The binder covered a patch of bacterial D-aminoacyl-tRNA deacylase made up of an exposed strand hairpin, a neighbouring strand with the loop that follows it, and the largely acidic face of a helix. The starting design, a 94-residue minibinder, approached this surface mainly with its own β-sheet and connecting loops. All structures and binding outcomes described here came from computation, not from experiment.

Target sequence: MKLCIQRVSSAFVRVKGETVSEIGKGLLILFGAEKGDQEEFISFLAKKACNLRVFEDENGKMSFSVKDIDGSVITVSQFTLAADCRKGLRPDFGNALEPELAEKYYEKFADLCRTELGADKVGTGIFRAEMEVGLVNDGPVTIILEKSIQGR

Starting binder: GERERDAERLLELLSKDPESLTPEEVEEIGSLVERLAGGKAIAVLSGDRLYIVMPADKEKAIVKELEEALKDKFEIRVFRMPSGKRVYIVIRKR

Computed backbone of the complex, before any changes:
């Protein structure tokens, strides 16, 4: 299970030309479920992402989480995080979790983020919809989080 | 009147299993919600879930009617977006 986390000054998701989520200061989180992922990975990563200290204090040190600054997140399902690009130029998505279970895991991830941050602090995309995702990365700061059976 | 006809048609479409909706019916749901809410709205079907995104200031009346009509057969979840301008409604068969 993989997260791609970007610190943002703003972010949005549009579907069919309409803005369905938008935030100011916070995180854009891409979520990708993989074959063999377990439900406990979801709570581990949701809690870790919401408490990850990537916001700077008055001295420029990364001391605060998105929770500490009362910030917001957008969570977006992104199965392409499961890409295997080690052979050839065509990505292999064979390790992506099947769509029905992946949707369930994505919804649980978003729900757990709502538990951590408050229900009105979490925006989402629409699972498997074509989406325009826009952001202003603040930094830049980009962090990859992973959890797998091997204890990551 | 016209508003009453739109509301009746919307409930008729939303009483179907979401997976049985055609692309044309999903677009019609979006258009009906736009007229009833008086602002931009969309409907998107993904898997067994129908998503409706609409202005937050009209959500309570529309959601109340949907819950009264549909809650026995459908689960309805409502999420307020962080901007406070939008809500999205997720409908699935129980």
């Amino acid at each position: 299970m993989k997260l791609c986390i970007q610190r943002v000054s703003s972010a949005f998701v549009r579907v069919k030309g309409e803005t369905v989520s938008e935030i100011g200061k916070g995180l854009l989180i891409l979520f990708g479920a993989e074959k063999g992922d377990q439900e406990e990975f979801i709570s581990f990563l949701a809690k870790k992402a919401c408490n990850l200290r990537v916001f700077e204090d008055e001295n420029g040190k990364m001391s605060f989480s998105v929770k500490d600054i009362d910030g917001s997140v957008i969570t977006v399902s992104q199965f392409t995080l499961a890409a295997d690009c080690r052979k050839g130029l065509r990505p292999d998505f064979g390790n992506a979790l099947e769509p029905e279970l992946a949707e369930k895991y994505y919804e649980k991830f978003a729900d757990l983020c709502r538990t951590e941050l408050g229900a009105d602090k979490v925006g989402t995309g629409i699972f498997r919809a074509e989406m325009e995702v826009g952001l202003v990365n603040d930094g830049p700061v980009t962090i990859i989080l992973e959890k797998s059976i091997q204890g990551r | 009147g016209e508003r009453e006809r739109d509301a009746e048609r919307l409930l008729e479409l939303l009483s179907k299993d979401p997976e049985s909706l055609t692309p044309e019916e999903v677009e019609e749901i979006g258009s009906l919600v736009e007229r009833l809410a008086g602002g931009k709205a969309i409907a998107v079907l993904s898997g067994d879930r129908l998503y409706i995104v609409m202005p937050a200031d009209k959500e309570k009346a529309i959601v109340k009617e949907l819950e009264e009509a549909l809650k026995d057969k459908f689960e309805i979840r409502v999420f307020r977006m962080p901007s406070g301008k939008r809500v999205y409604i997720v409908i699935r068969k129980r």

Each variant was built on, and compared with, the best design up to that point, here called the reference. The starting design was the first reference.

## Variant 1: F74R

F74R was predicted to be deleterious. Phe74, on the binder's third strand, had no consistent contact with the target, yet with arginine there the complex could not be modelled reliably. No lost contact explained this. The ring may have supported the binder's own fold, a role poorly suited to a charged side chain.

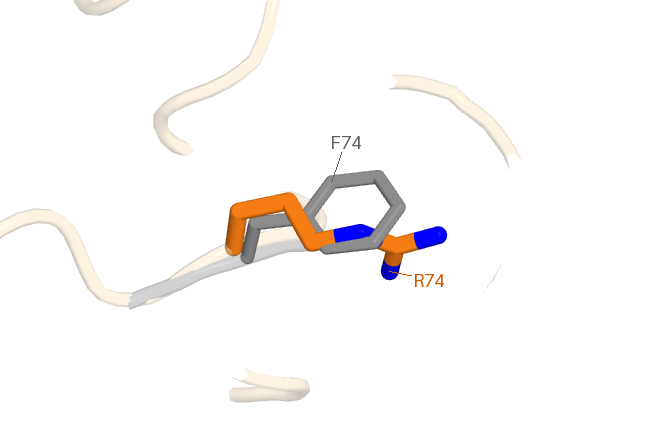
The F74R site, with no target residue near enough to draw; close-ups show the old side chain in gray, the new one in orange and target residues in blue. In every panel, a dashed line is a polar contact in that particular model; a bond that most other predictions lack is treated as absent in the text.

## Variant 2: I42T+S46T

Predicted binding was reduced by I42T+S46T. Both positions lay on the binder's first strand, where Ile42 had rested against target Val15 and Glu18, and Ser46 had hydrogen-bonded to the backbone of target Phe127. The variant had no dependable binding geometry. Threonine could have offered too little nonpolar surface at 42 or crowded the hydrogen bond at 46, but the two effects could not be separated.

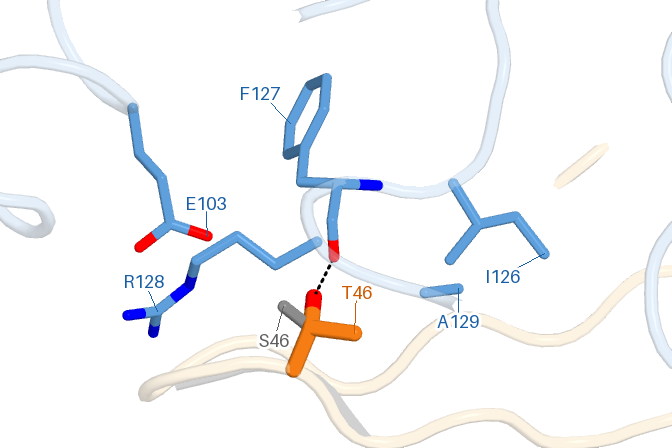
S46T with target Glu103 and the stretch from Ile126 to Ala129.

## Variant 3: K40A+R49F

The pair K40A+R49F was predicted to be damaging. Binder Lys40, in a loop, had lain against target Glu18, while Arg49, on the second strand, had formed salt bridges with Glu103 and Glu107 of the target helix. The variant's placement was uncertain. Putting a phenyl ring beside these carboxylates seemed the likelier problem, though it was not tested alone.

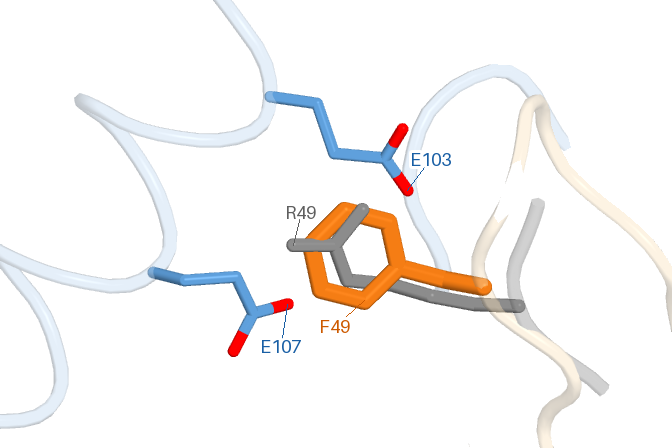
R49F beside target Glu103 and Glu107.

## Variant 4: M81N

With M81N, predicted binding was essentially unchanged. Met81, in the loop after the binder's third strand, had leaned on target Val20 and Ser21. Asparagine gave up that packing and hydrogen-bonded to the Val20 backbone instead, apparently an even trade. The starting design remained the reference.

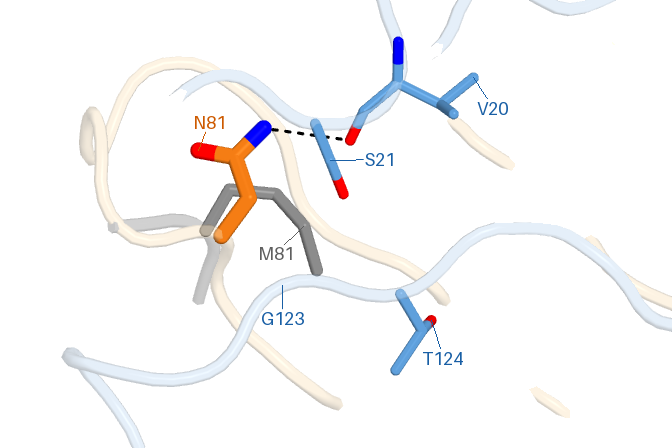
M81N among target Val20, Ser21, Gly123 and Thr124.

## Variant 5: Y51F+F79S

Predicted affinity decreased with Y51F+F79S. On the binder's second and third strands, Tyr51 had covered target Ile126 and Phe79 had lain against target Arg114. No trustworthy arrangement of the complex emerged. Serine removed a whole ring at 79, whereas phenylalanine removed only a hydroxyl at 51, but either loss could have mattered.

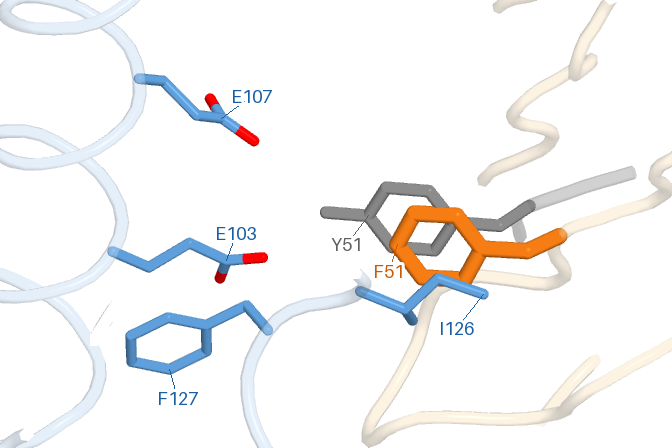
Y51F with target Glu103, Glu107, Ile126 and Phe127.

## Variant 6: R77Q+Y88L

R77Q+Y88L was predicted to be beneficial, and this variant became the reference. Arg77, on the binder's third strand, had paired with target Asp111 while sitting near the similarly charged Arg114; glutamine made no lasting contact. Tyr88, on the fourth strand, had touched and hydrogen-bonded to target Thr124, whereas leucine only grazed Thr124 and Gly125.

Since contacts were lost at both sites, they did not readily account for the gain. Relief of charge repulsion was one possibility, and easier seating of the sheet with a smaller residue at 88 was another.

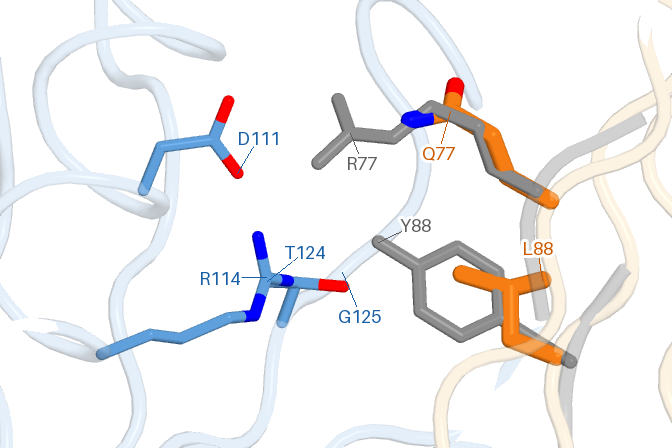
R77Q and Y88L with target Asp111, Arg114, Thr124 and Gly125.

## Variant 7: R49I+P82A

Predicted binding fell sharply with R49I+P82A, and the model no longer placed the binder with any certainty. Isoleucine could not replace the salt bridges from binder Arg49 to target Glu103 and Glu107. Pro82, in the binder's loop, had nestled among target Ile23, Ser72, Lys121, Val122 and Gly123, and alanine offered less surface and less backbone rigidity. Either change could have been costly.

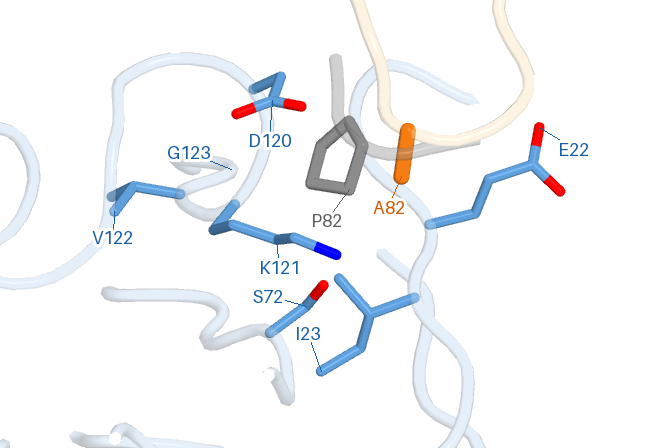
P82A with target Glu22, Ile23, Ser72 and Asp120 through Gly123.

## Variant 8: E27R+Y51W

E27R+Y51W was predicted to be deleterious. Glu27, on the binder's second helix, had formed a salt bridge with target Lys16, and arginine made no stable contact in its place. Tryptophan at 51 still covered target Ile126 but lacked the hydrogen bond to Glu103 that Tyr51 made in this reference. The backbone hydrogen bond from binder Ala43 to Lys16 also disappeared, suggesting that the charge reversal, the larger ring or both had disturbed the sheet's fit.

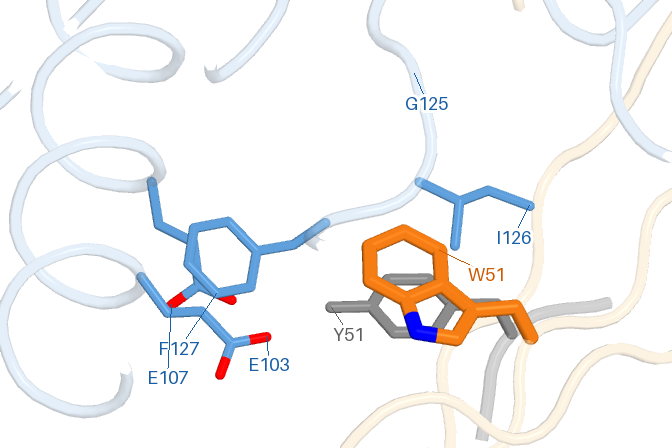
Y51W with target Glu103, Glu107, Gly125, Ile126 and Phe127.

## Variant 9: M81Q

Predicted affinity increased with M81Q, which was carried into the new reference. Where the binder's methionine had simply touched target Val20 and Ser21, glutamine hydrogen-bonded to Ser21 and to the backbone of Thr124. It thus linked the hairpin to the neighbouring target strand. Being one methylene longer than the asparagine tried earlier, it probably had the reach to do so.

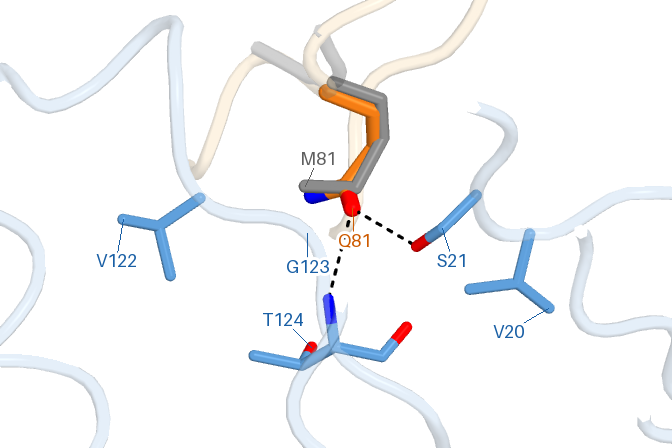
M81Q with target Val20, Ser21, Val122, Gly123 and Thr124.

## Variant 10: K40R

K40R was predicted to be neutral and was not kept. Arginine preserved the binder loop's contact with target Glu18 and added a salt bridge to it. Exposed ion pairs compete with water and often contribute little, which may be why this one brought no clear gain.

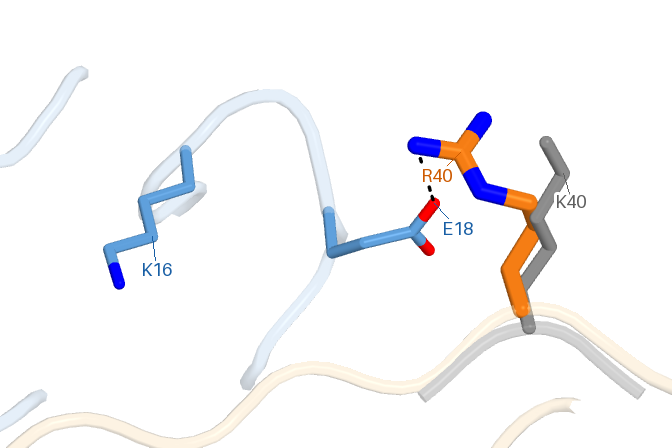
K40R near target Lys16 and Glu18.

## Variant 11: Q77R+S83P

Q77R+S83P was predicted to be advantageous, and both changes entered the reference. The restored binder Arg77 regained its salt bridge with target Asp111, along with its proximity to Arg114. Proline at 83 lay against target Glu22, as serine had. Nearby, binder Gln81 settled onto Val20 and Ser21 and exchanged its hydrogen bond with Ser21 for one with the Thr124 side chain, while binder Pro82 lost touch with Lys121.

Consecutive prolines may have stiffened the loop in a useful shape, although the returning salt bridge could also have contributed. Arginine's return hinted, without proving it, that Y88L had been the helpful part of variant 6.

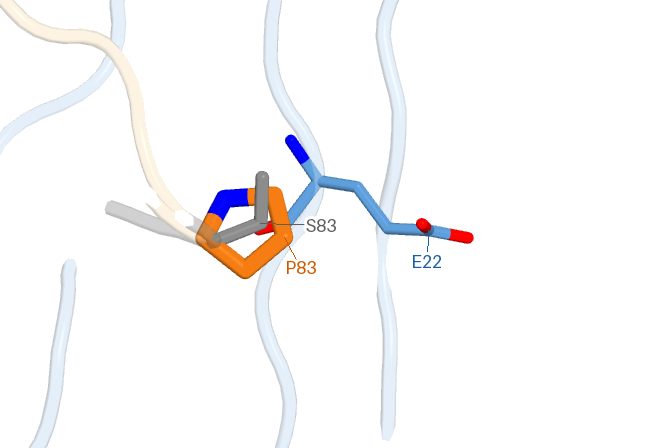
S83P next to target Glu22.

## Variant 12: Q81I

On its own, Q81I was predicted to be severely damaging. Isoleucine kept contact with target Val20 but lost Ser21 and the hydrogen bonds to Thr124. Farther away, binder Ile42 parted from target Lys16, and binder Leu88 from target Ile126. Methionine had been workable here earlier, so the penalty probably reflected an awkward β-branched shape as well as the missing amide.

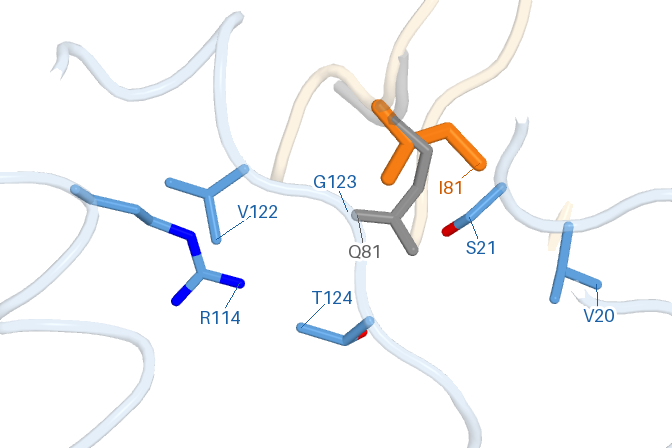
Q81I with target Val20, Ser21, Arg114 and Val122 through Thr124.

## Variant 13: K40T

K40T was predicted to be tolerated, leaving the reference as it was. The binder's lysine only brushed target Glu18 by this stage, and threonine sat against it somewhat more fully. Together with K40R, this suggested that neither length nor positive charge mattered much at this position.

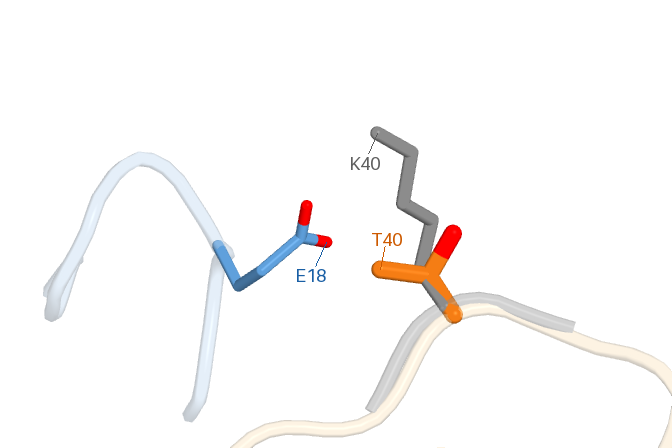
K40T beside target Glu18.

## Variant 14: I42Y+P83K

A large decrease in predicted affinity followed I42Y+P83K. Tyrosine at binder position 42 kept contact with target Val15 and Glu18 and hydrogen-bonded to the Glu18 backbone, but no longer touched Lys16. Lysine at 83 added a salt bridge with target Glu22 and a contact with Ile23. Binder Lys40 also paired with Glu18, and binder Gln81 regained its hydrogen bond to Ser21.

Against these polar gains, binder Val53 and Gln81 both lifted off target Val20, and Gln81 no longer rested on Ser21. Snug packing on the hairpin appeared to matter more, whether the bulky ring or the freer loop had disrupted it.

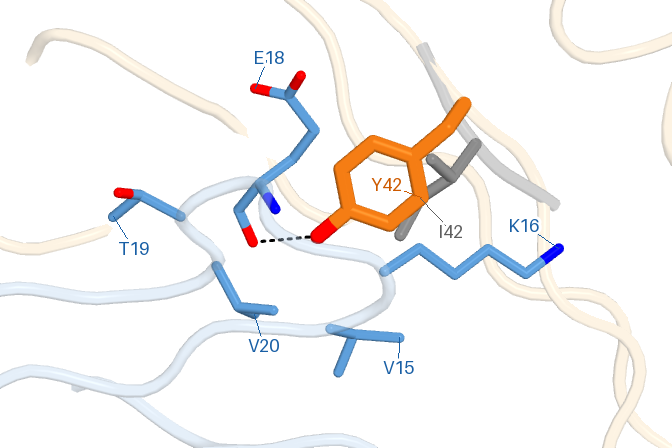
I42Y with target Val15, Lys16, Glu18, Thr19 and Val20.

## Variant 15: Q81S+P82A

Predicted binding was greatly reduced by Q81S+P82A. Serine at binder position 81 still touched target Ser21 but lost Val20 and the hydrogen bonds to Thr124, and it took over the main-chain hydrogen bond to Glu22 that Pro82 had made. Alanine at 82 left Ile23, Val122 and Gly123 and merely skimmed Val20 through Glu22. The loop seemed to have slipped along the hairpin, and a new contact between binder Leu88 and target Val20 did not compensate.

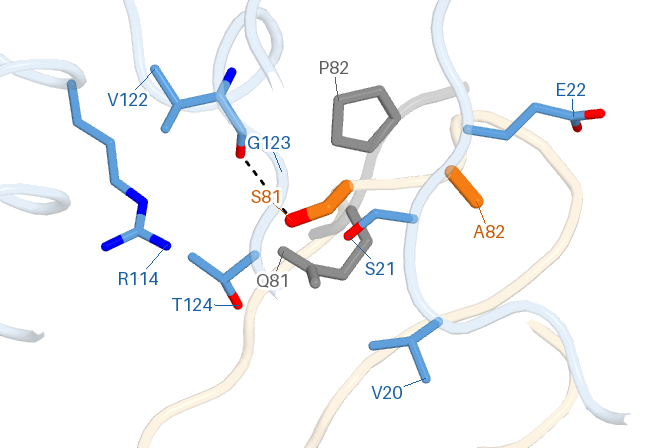
Q81S and P82A with target Val20 through Glu22, Arg114 and Val122 through Thr124.

## The final design and its interface

Variant 11 was the best design overall. It differed from the start by M81Q+S83P+Y88L, had much stronger predicted binding, and was modelled with a confident interface.

Final binder: GERERDAERLLELLSKDPESLTPEEVEEIGSLVERLAGGKAIAVLSGDRLYIVMPADKEKAIVKELEEALKDKFEIRVFRQPPGKRVLIVIRKR

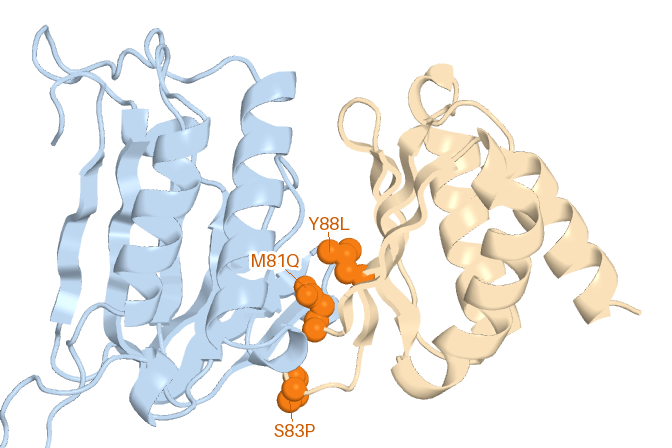
The whole final complex, with the target in pale blue, the binder in pale orange and side chains that differ from the start as orange spheres.

The predictions favored a binder loop seated between the target's hairpin and the adjacent strand. This called for a long, unbranched amide at 81 to reach target Thr124, and prolines at 82 and 83 against target Glu22, Ile23, Val122 and Gly123, although neither proline was tested alone. Across the sheet, the best model used moderate-sized aliphatic residues: binder Ile42, Val44, Val53 and Leu88 together covered target Val15, Lys16, Val20 and Ile126. Binder Tyr51 both covered Ile126 and hydrogen-bonded to Glu103, Phe79 lay against Arg114, and Ala43 and Ser46 hydrogen-bonded to Lys16 and Phe127.

The target's acidic groups were met by binder arginines, with Arg49 at Glu103 and Glu107, Arg77 at Asp111 and Arg86 at Glu18. Position 40 accepted lysine, arginine or threonine. The predictions argued against isoleucine at 81 and arginine at 74 and, on evidence from paired changes only, against hydrophobic replacements for Arg49, alanine at 82, and threonine or tyrosine at 42. Extra surface salt bridges brought no evident predicted benefit when added at position 40 or gained at the expense of packing on Val20.